# Shaping a minibinder for a clostridial DUF2508 protein

The target is a DUF2508 domain-containing protein from Clostridia, and the sequence used here may be just one domain of it. Its binding site is mostly helical, with methionines, leucines and tyrosines set among charged side chains.

Target sequence: MADMMELSVQYRTVGIKCRKRLTELERLLRDDDFSLNEYELKREITMLTAMTRDCIATSNYLKSYFERRQQLESIRRKEAGI

The binder has 63 residues, arranged as two helices joined by a loop.

Starting binder: MTKEELEKLFKKFIKDIEKNSKEVTAKIKKEGGMSESDSIQMSLLSAALKLDIESFKEILKEN

Here is the predicted structure of the unmutated complex.
């Protein structure tokens, strides 16, 4: 298994965990107990949204890169007799 | 997941992202066959994650 695919899975795993925390925080904000630090909660939600998006985007791109490289390597092996 | 558990996850992930960014950059350079478009996209994604990590570190320090 190539290192790029392992990296892709790692980024996706963190993205999913960020999404889980994001969902929990959105629930807390929806329940609207203003004894909570709403400013801090919204800051964390904004950051987790960005982290989730960027981790998933990176994961998807690394997977796409890995798949393209694997196709190219397969063609090279076939033509070179490897 | 609690805030404390998330902080532990991100502390670990911050270290791994910086290592992973170096590994991805090295692999792109070593392979040489990656398109300019792919290289630019990888650089943009890596920069975006680095900014997210720095912003999150600031939030963690403030708390």
């Amino acid at each position: 298994m190539a290192d790029m695919m392992e990296l892709s899975v790692q980024y996706r795993t963190v993205g999913i965990k960020c999404r889980k925390r994001l969902t929990e925080l959105e629930r807390l904000l929806r329940d609207d107990d203003f004894s909570l630090n709403e400013y801090e909660l919204k800051r964390e939600i904004t950051m987790l949204t960005a982290m989730t998006r960027d981790c998933i985007a990176t994961s998807n791109y690394l997977k796409s890169y890995f798949e393209r490289r694997q196709q190219l390597e397969s063609i090279r092996r076939k033509e070179a007799g490897i | 997941m609690t805030k404390e558990e998330l902080e532990k996850l991100f502390k670990k992930f911050i270290k791994d992202i910086e290592k992973n960014s170096k590994e991805v950059t090295a692999k792109i350079k070593k392979e040489g066959g990656m398109s300019e478009s792919d290289s630019i996209q990888m650089s943009l994604l890596s920069a975006a994650l680095k900014l997210d990590i720095e912003s999150f570190k600031e939030i963690l320090k403030e708390n």

Every structure and outcome below is a computed prediction, and none has been measured in the lab. In each round, a script applies one or more swaps to the incumbent, the best binder so far.

## Round 1: p.Asp38Leu

If you tried p.Asp38Leu in the binder's second helix, what would you expect for binding?

Result: A predicted decline. Asp38 forms a salt bridge with target Arg68 and both hydrogen-bonds to and rests against target Tyr61. Leucine can supply neither the charge nor the hydrogen bond, which may be why the variant has no reliable placement on the target.

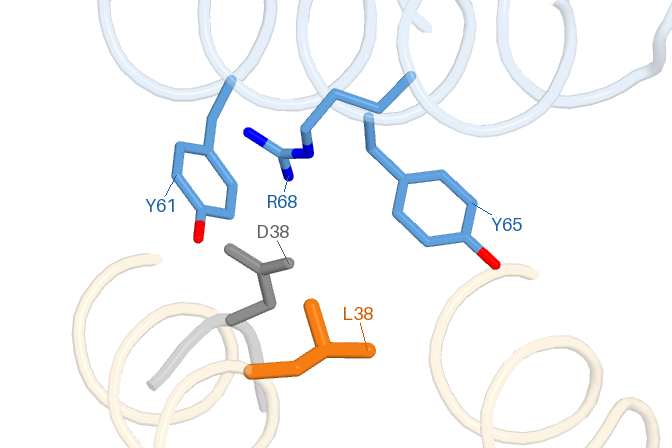
The p.Asp38Leu variant laid onto the earlier pose, with the old side chain gray, the new one orange, and target Tyr61, Tyr65 and Arg68 blue. In every panel, a dashed line is a polar contact in that particular model; the text follows the consensus of the predictions, so the two can differ.

## Round 2: p.Thr2Asn, p.Asp16Thr and p.Leu49Tyr

How does a variant with p.Thr2Asn, p.Asp16Thr and p.Leu49Tyr stack up against the incumbent?

Result: Behind it on predicted binding. Thr2, in the opening loop, only brushes target Arg21, as first-helix Asp16 does target Gln10. Second-helix Leu49 nestles among target Tyr11, Asp54, Cys55 and Thr58. A tyrosine could crowd that space, but the variant's binding mode is uncertain and no single swap can be blamed.

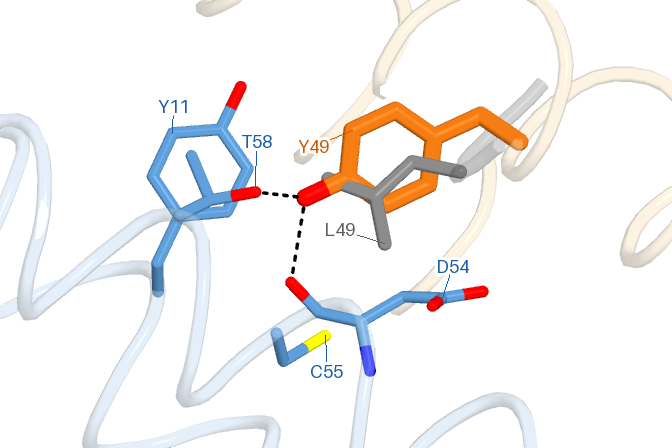
The p.Leu49Tyr swap beside target Tyr11, Asp54, Cys55 and Thr58.

## Round 3: p.Phe10Leu

What's the binding outcome of p.Phe10Leu, in the first helix?

Result: No meaningful shift is predicted. Phe10 lies against target Cys18 and Met51, while the smaller leucine just grazes target Val14. The contacts don't explain why that lost packing costs so little.

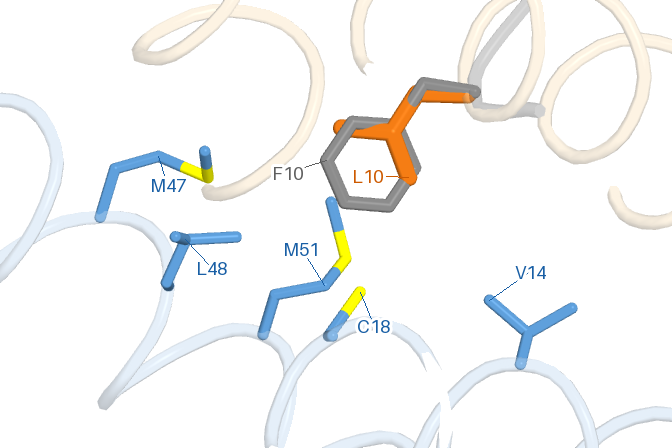
The p.Phe10Leu swap with target Val14, Cys18 and Met51.

## Round 4: p.Lys3Tyr

Would p.Lys3Tyr, early in the first helix, be a gain or a loss for binding?

Result: A predicted loss. Lys3 hardly reaches target Arg21, yet trading its flexible, charged chain for an aromatic ring leaves no convincing bound arrangement. So faint a contact doesn't account for the result.

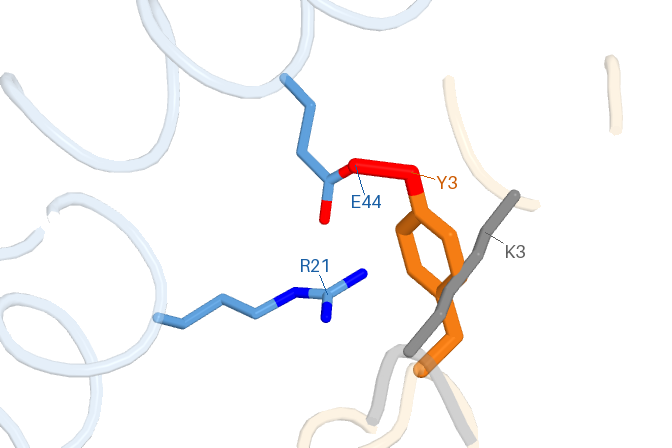
The p.Lys3Tyr swap near target Arg21 and Glu44.

## Round 5: p.Glu31Arg

What would you anticipate from p.Glu31Arg, at the end of the first helix?

Result: A decline in modelled binding. Glu31 hydrogen-bonds to target Tyr65 and lies along target Arg69, forming a salt bridge. The variant cannot be placed with confidence, plausibly because arginine turns that attraction into repulsion.

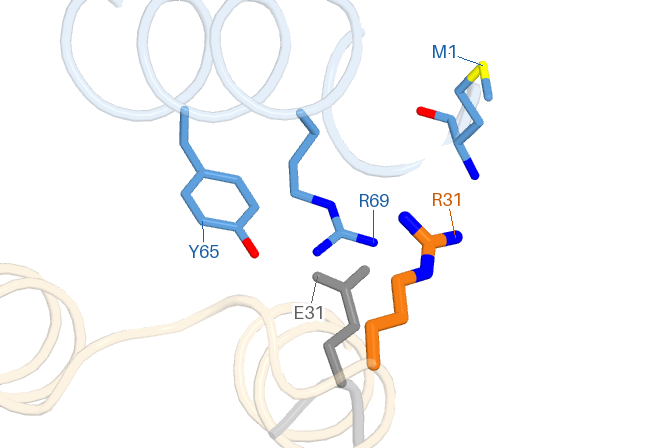
The p.Glu31Arg swap with target Met1, Tyr65 and Arg69.

## Round 6: p.Phe13Leu

How does p.Phe13Leu, in the first helix, compare with the incumbent?

Result: Roughly level on predicted binding. The Phe13 ring touches target Tyr11, Val14, Met51 and Cys55, and leucine keeps only Val14. A smaller hydrophobic residue may suffice here, although the contacts alone would suggest a penalty.

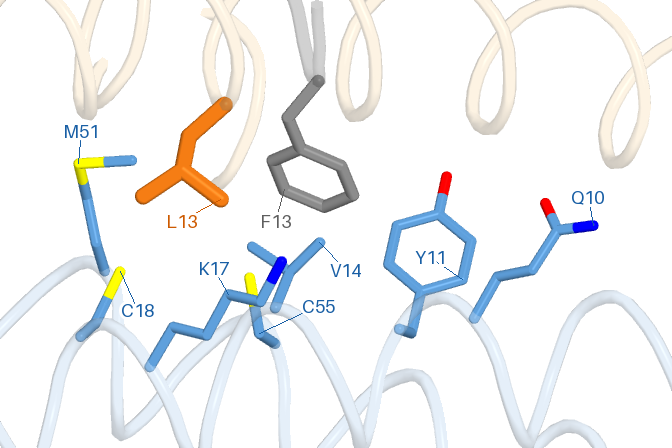
The p.Phe13Leu swap among target Tyr11, Val14, Met51 and Cys55.

## Round 7: p.Leu45Trp

What happens to binding with p.Leu45Trp, in the second helix?

Result: A predicted reduction. Leu45 fits against target Ala57, Thr58 and Tyr61. With tryptophan, no dependable complex emerges, suggesting that its double ring is too bulky for this spot.

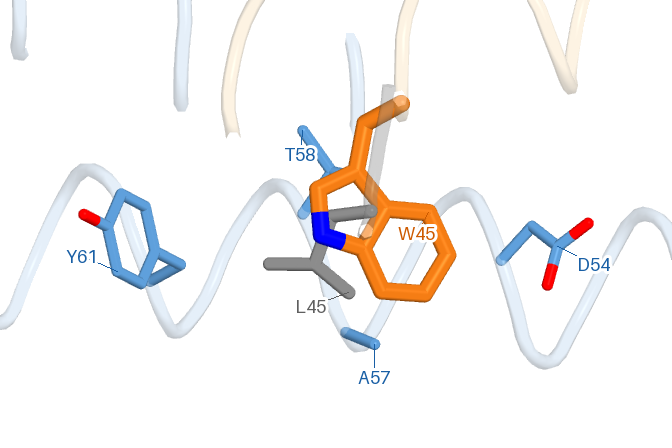
The p.Leu45Trp swap beside target Ala57, Thr58 and Tyr61.

## Round 8: p.Leu49Ala

Is p.Leu49Ala, in the second helix, a gain or a loss?

Result: A loss in computed binding. Alanine's lone methyl group probably cannot fill the space that Leu49 occupies against target Tyr11, Asp54, Cys55 and Thr58. Where this variant sits on the target is unresolved.

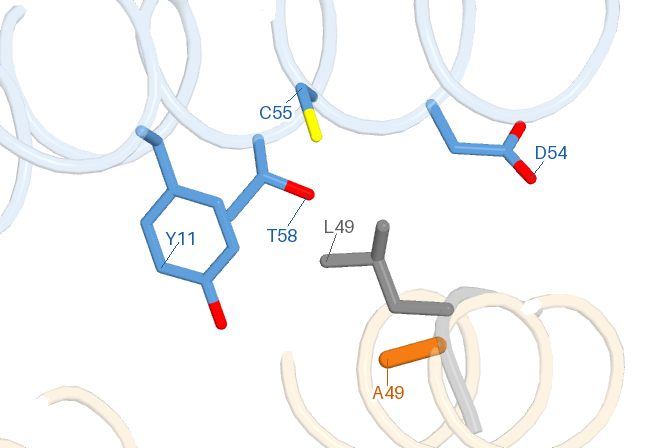
The p.Leu49Ala swap with target Tyr11, Asp54, Cys55 and Thr58.

## Round 9: p.Leu6Gln

If you tried p.Leu6Gln in the first helix, what would you expect?

Result: A large predicted improvement, making this the new incumbent. Leu6 merely leans on target Arg21, whereas Gln6 hydrogen-bonds to target Arg21 and Glu44. An amide can both accept and donate hydrogen bonds, which likely suits these oppositely charged partners.

Other contacts shift and may contribute. Binder Leu9 now meets target Arg21, and binder Phe10 meets target Glu44. Binder Phe13 trades target Val14 and Cys55 for Lys17, while binder Ile17 leaves target Tyr11.

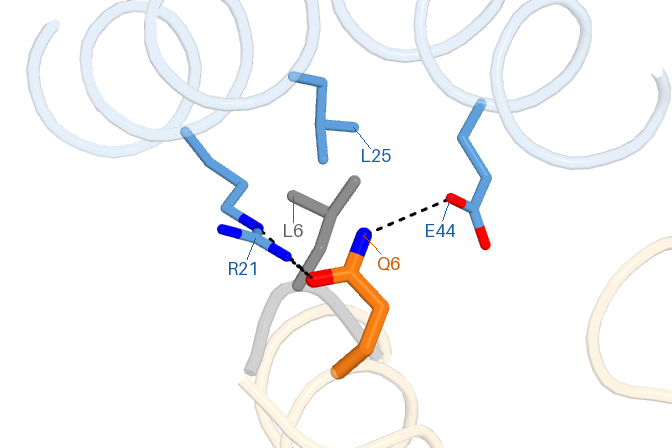
The p.Leu6Gln swap with target Arg21, Leu25 and Glu44, the old binder laid onto the new pose.

## Round 10: p.Lys27Met, p.Met34Val and p.Gln41Trp

How does the combination of p.Lys27Met, p.Met34Val and p.Gln41Trp stack up?

Result: Far behind the incumbent on predicted binding. First-helix Lys27 lies against target Met1, Asp3 and Met4, loop residue Met34 against target Tyr65, and second-helix Gln41 against target Tyr61. The variant has no trustworthy bound structure. Lost charge, shorter reach or added bulk could each be responsible.

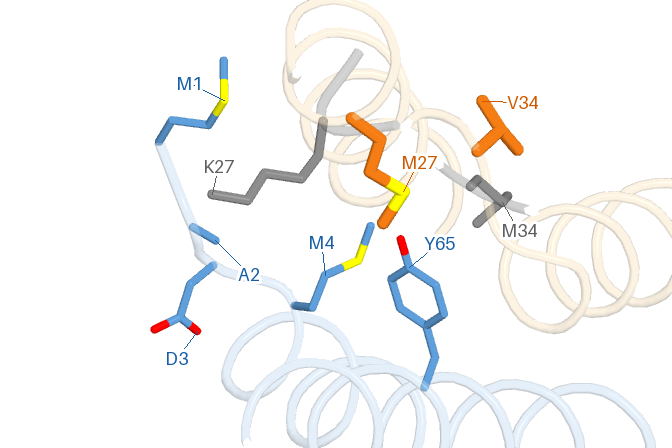
The p.Lys27Met and p.Met34Val swaps laid onto the earlier pose, with target Met1, Asp3, Met4 and Tyr65.

## Round 11: p.Phe10Leu, p.Ser37Ala and p.Asp52Ser

What's the binding outcome of p.Phe10Leu, p.Ser37Ala and p.Asp52Ser together?

Result: A large predicted reduction. Leu10 retains the phenylalanine's contacts with target Glu44 and Leu48. In the second helix, Ala37 gives up the serine's faint touch on target Tyr61. Asp52 rests on target Ala50 and Met51, near the like-charged target Asp54, while Ser52 loses that packing and hydrogen-bonds to Asp54.

Relieving repulsion sounds helpful, and binder Phe13 also gains contact with target Arg21, but binder Gln6 loses its hydrogen bond to target Glu44. The losses may outweigh the gains, though the swaps' effects cannot be separated.

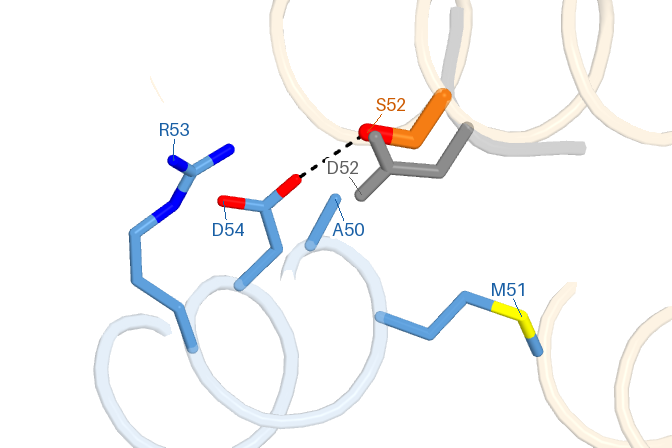
The p.Asp52Ser swap with target Ala50, Met51, Arg53 and Asp54.

## Round 12: p.Gln41Phe

Would p.Gln41Phe be a gain or a loss for binding?

Result: A large predicted loss. Gln41 rests against target Tyr61. Phenylalanine might seem a natural stacking partner, but the variant finds no clear seat on the target. As round 10's tryptophan also hints, a bulky ring may fit worse here than a flexible polar chain.

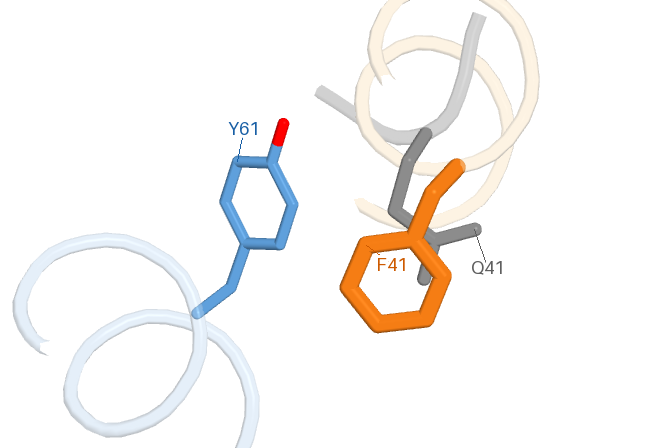
The p.Gln41Phe swap beside target Tyr61.

## Round 13: p.Asn20Ser

What would you anticipate from p.Asn20Ser, in the first helix?

Result: A steep decline in predicted binding. Serine keeps the asparagine's contact with target Tyr11 and adds a hydrogen bond to target Gln10, while binder Ser21 loses its hydrogen bond to target Tyr11. That exchange doesn't readily explain so large a drop.

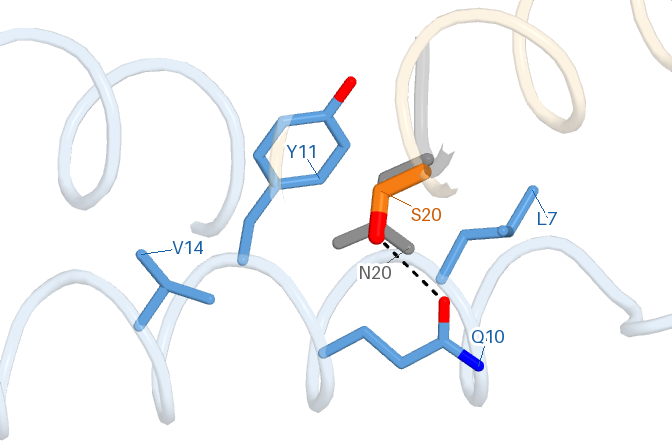
The p.Asn20Ser swap with target Leu7, Gln10, Tyr11 and Val14.

## Round 14: p.Lys3Ile

How does p.Lys3Ile fare against the incumbent?

Result: Far behind it on modelled binding. In the incumbent, Lys3 only skims target Glu40, and with isoleucine the complex becomes uncertain. Both this swap and round 4's remove a positive charge, so longer-range electrostatics might matter, but direct contacts offer little explanation.

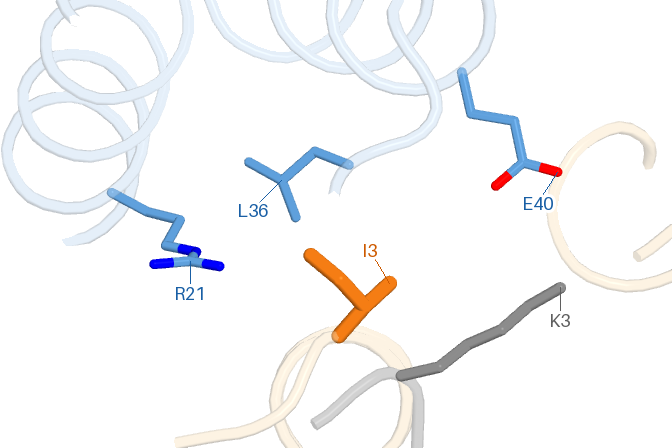
The p.Lys3Ile variant laid onto the earlier pose, with target Arg21, Leu36 and Glu40.

## Round 15: p.Ala48Tyr

What does p.Ala48Tyr, in the second helix, do to binding?

Result: A large predicted reduction. Alanine and tyrosine alike make only glancing contact with target Asp54, and binder Glu31 even gains a hydrogen bond to target Tyr65. The contacts leave this outcome unexplained.

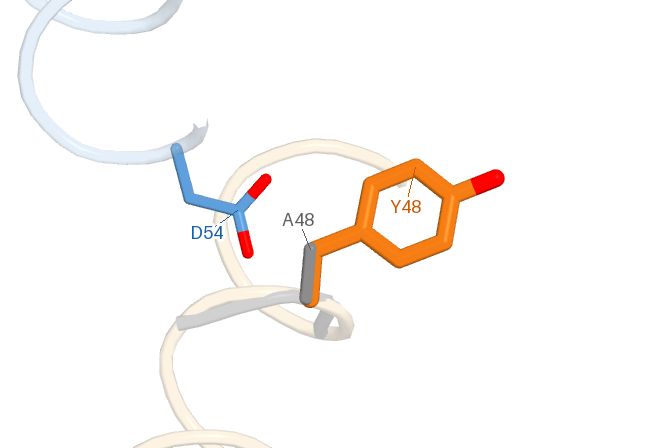
The p.Ala48Tyr swap near target Asp54.

## Round 16: p.Asn20Leu

Would p.Asn20Leu be a gain or a loss?

Result: A predicted gain, and it joins p.Leu6Gln in the incumbent. Asn20 touches target Tyr11, while Leu20 lies against both Gln10 and Tyr11. Binder Ser21 loses its hydrogen bond to target Tyr11 here too, so that loss alone is unlikely to explain round 13. Position 20 seems to reward size and nonpolar surface, with leucine ahead of asparagine and serine well behind.

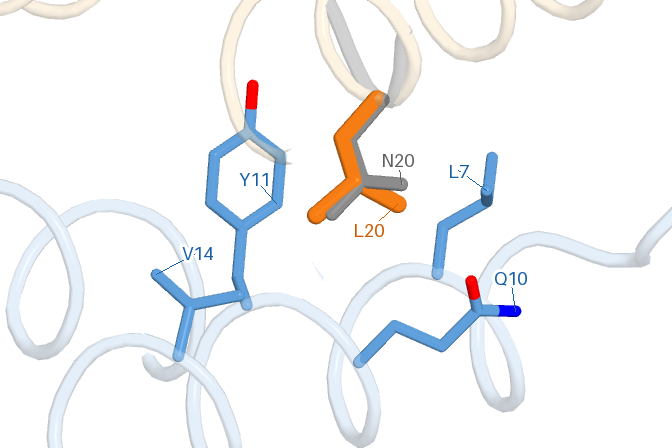
The p.Asn20Leu swap with target Leu7, Gln10, Tyr11 and Val14.

## Round 17: p.Phe13Ile

If you tried p.Phe13Ile, what would you expect for binding?

Result: Essentially no predicted change, so Phe13 stays. Its ring now contacts target Lys17, Cys18 and Leu48, of which isoleucine keeps Cys18. Binder Phe10 shifts from target Glu44 to Met47, and binder Asn63 loses a hydrogen bond to target Glu40. As in round 6, the ring appears dispensable.

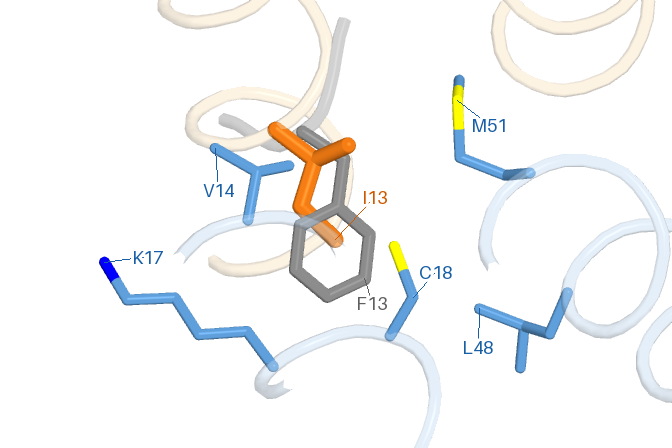
The p.Phe13Ile swap among target Lys17, Cys18 and Leu48.

## Round 18: p.Met42Phe

How does p.Met42Phe, in the second helix, stack up?

Result: Roughly level on predicted binding, so it is not kept. Met42 touches target Tyr61 and Leu62, and phenylalanine only Tyr61. Hydrophobic contact with that tyrosine may be enough.

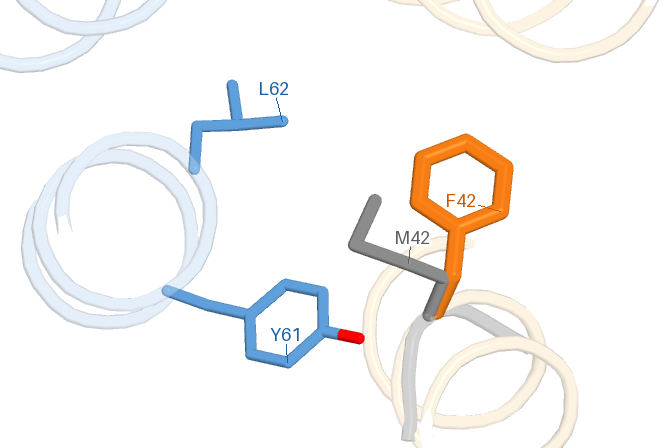
The p.Met42Phe swap beside target Tyr61 and Leu62.

## Round 19: p.Ile28Ala, p.Gly33Asn and p.Phe56Met

What's the binding outcome of p.Ile28Ala, p.Gly33Asn and p.Phe56Met together?

Result: A predicted improvement, and all three are kept. First-helix position 28 grazes target Met4 before and after. In the loop, Asn33 brushes target Arg69, where glycine has no lasting contact. Second-helix Met56 keeps the phenylalanine's packing against target Met47 and Met51 but lets go of Leu48.

Elsewhere, binder Phe10 moves from target Glu44 to Met47. Binder Val24 and Lys27 gain target Met4 and Met1, respectively, while binder Met42 and Ser55 lose target Leu62 and Met47. Smaller or more flexible side chains may let the helices settle better, but no swap can be credited alone.

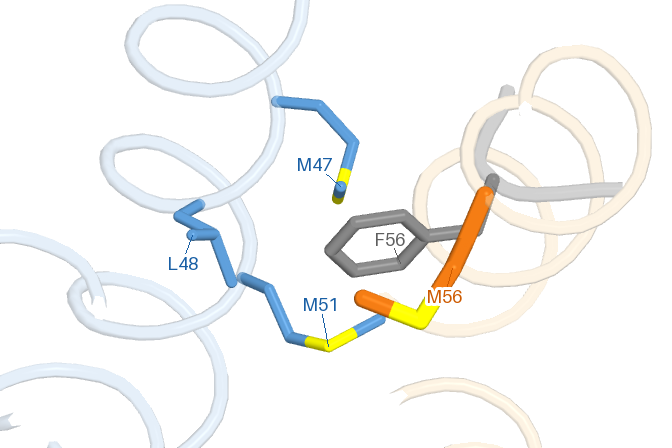
The p.Phe56Met swap with target Met47, Leu48 and Met51.

## The best design

The last incumbent carries p.Leu6Gln, p.Asn20Leu, p.Ile28Ala, p.Gly33Asn and p.Phe56Met. It is predicted to bind far better than the starting binder, and its interface is modelled with confidence.

Final binder: MTKEEQEKLFKKFIKDIEKLSKEVTAKAKKEGNMSESDSIQMSLLSAALKLDIESMKEILKEN

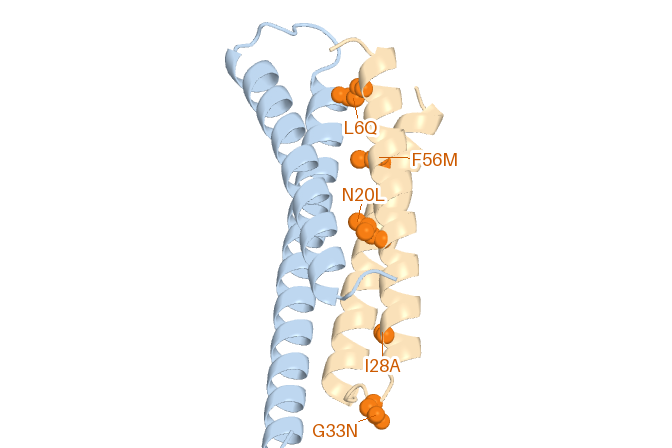
The whole final complex, with the target pale blue, the binder pale orange and side chains that differ from the start as orange spheres.

## What this target wants

The predictions favor a well-fitted hydrophobic middle. That means leucine at binder position 20 against target Gln10 and Tyr11, and at binder positions 45 and 49 around target Thr58. Binder positions 10, 13 and 42 tolerate the hydrophobic alternatives tried singly. Binder Met56 sits against target Met47 and Met51, though it is favored only as part of a combination.

Toward the ends of the interface, they favor matched polar chemistry. Binder Gln6 bridges target Arg21 and Glu44, and the acidic binder residues Glu31 and Asp38 pair with target Arg69 and Arg68 while hydrogen-bonding to nearby tyrosines.

In the binder, the predictions argue against removing those acids, shrinking position 20 or 49, or putting aromatic bulk at 41, 45 or 48. They also favor keeping Lys3, which shows that a residue with little target contact is not necessarily free to change.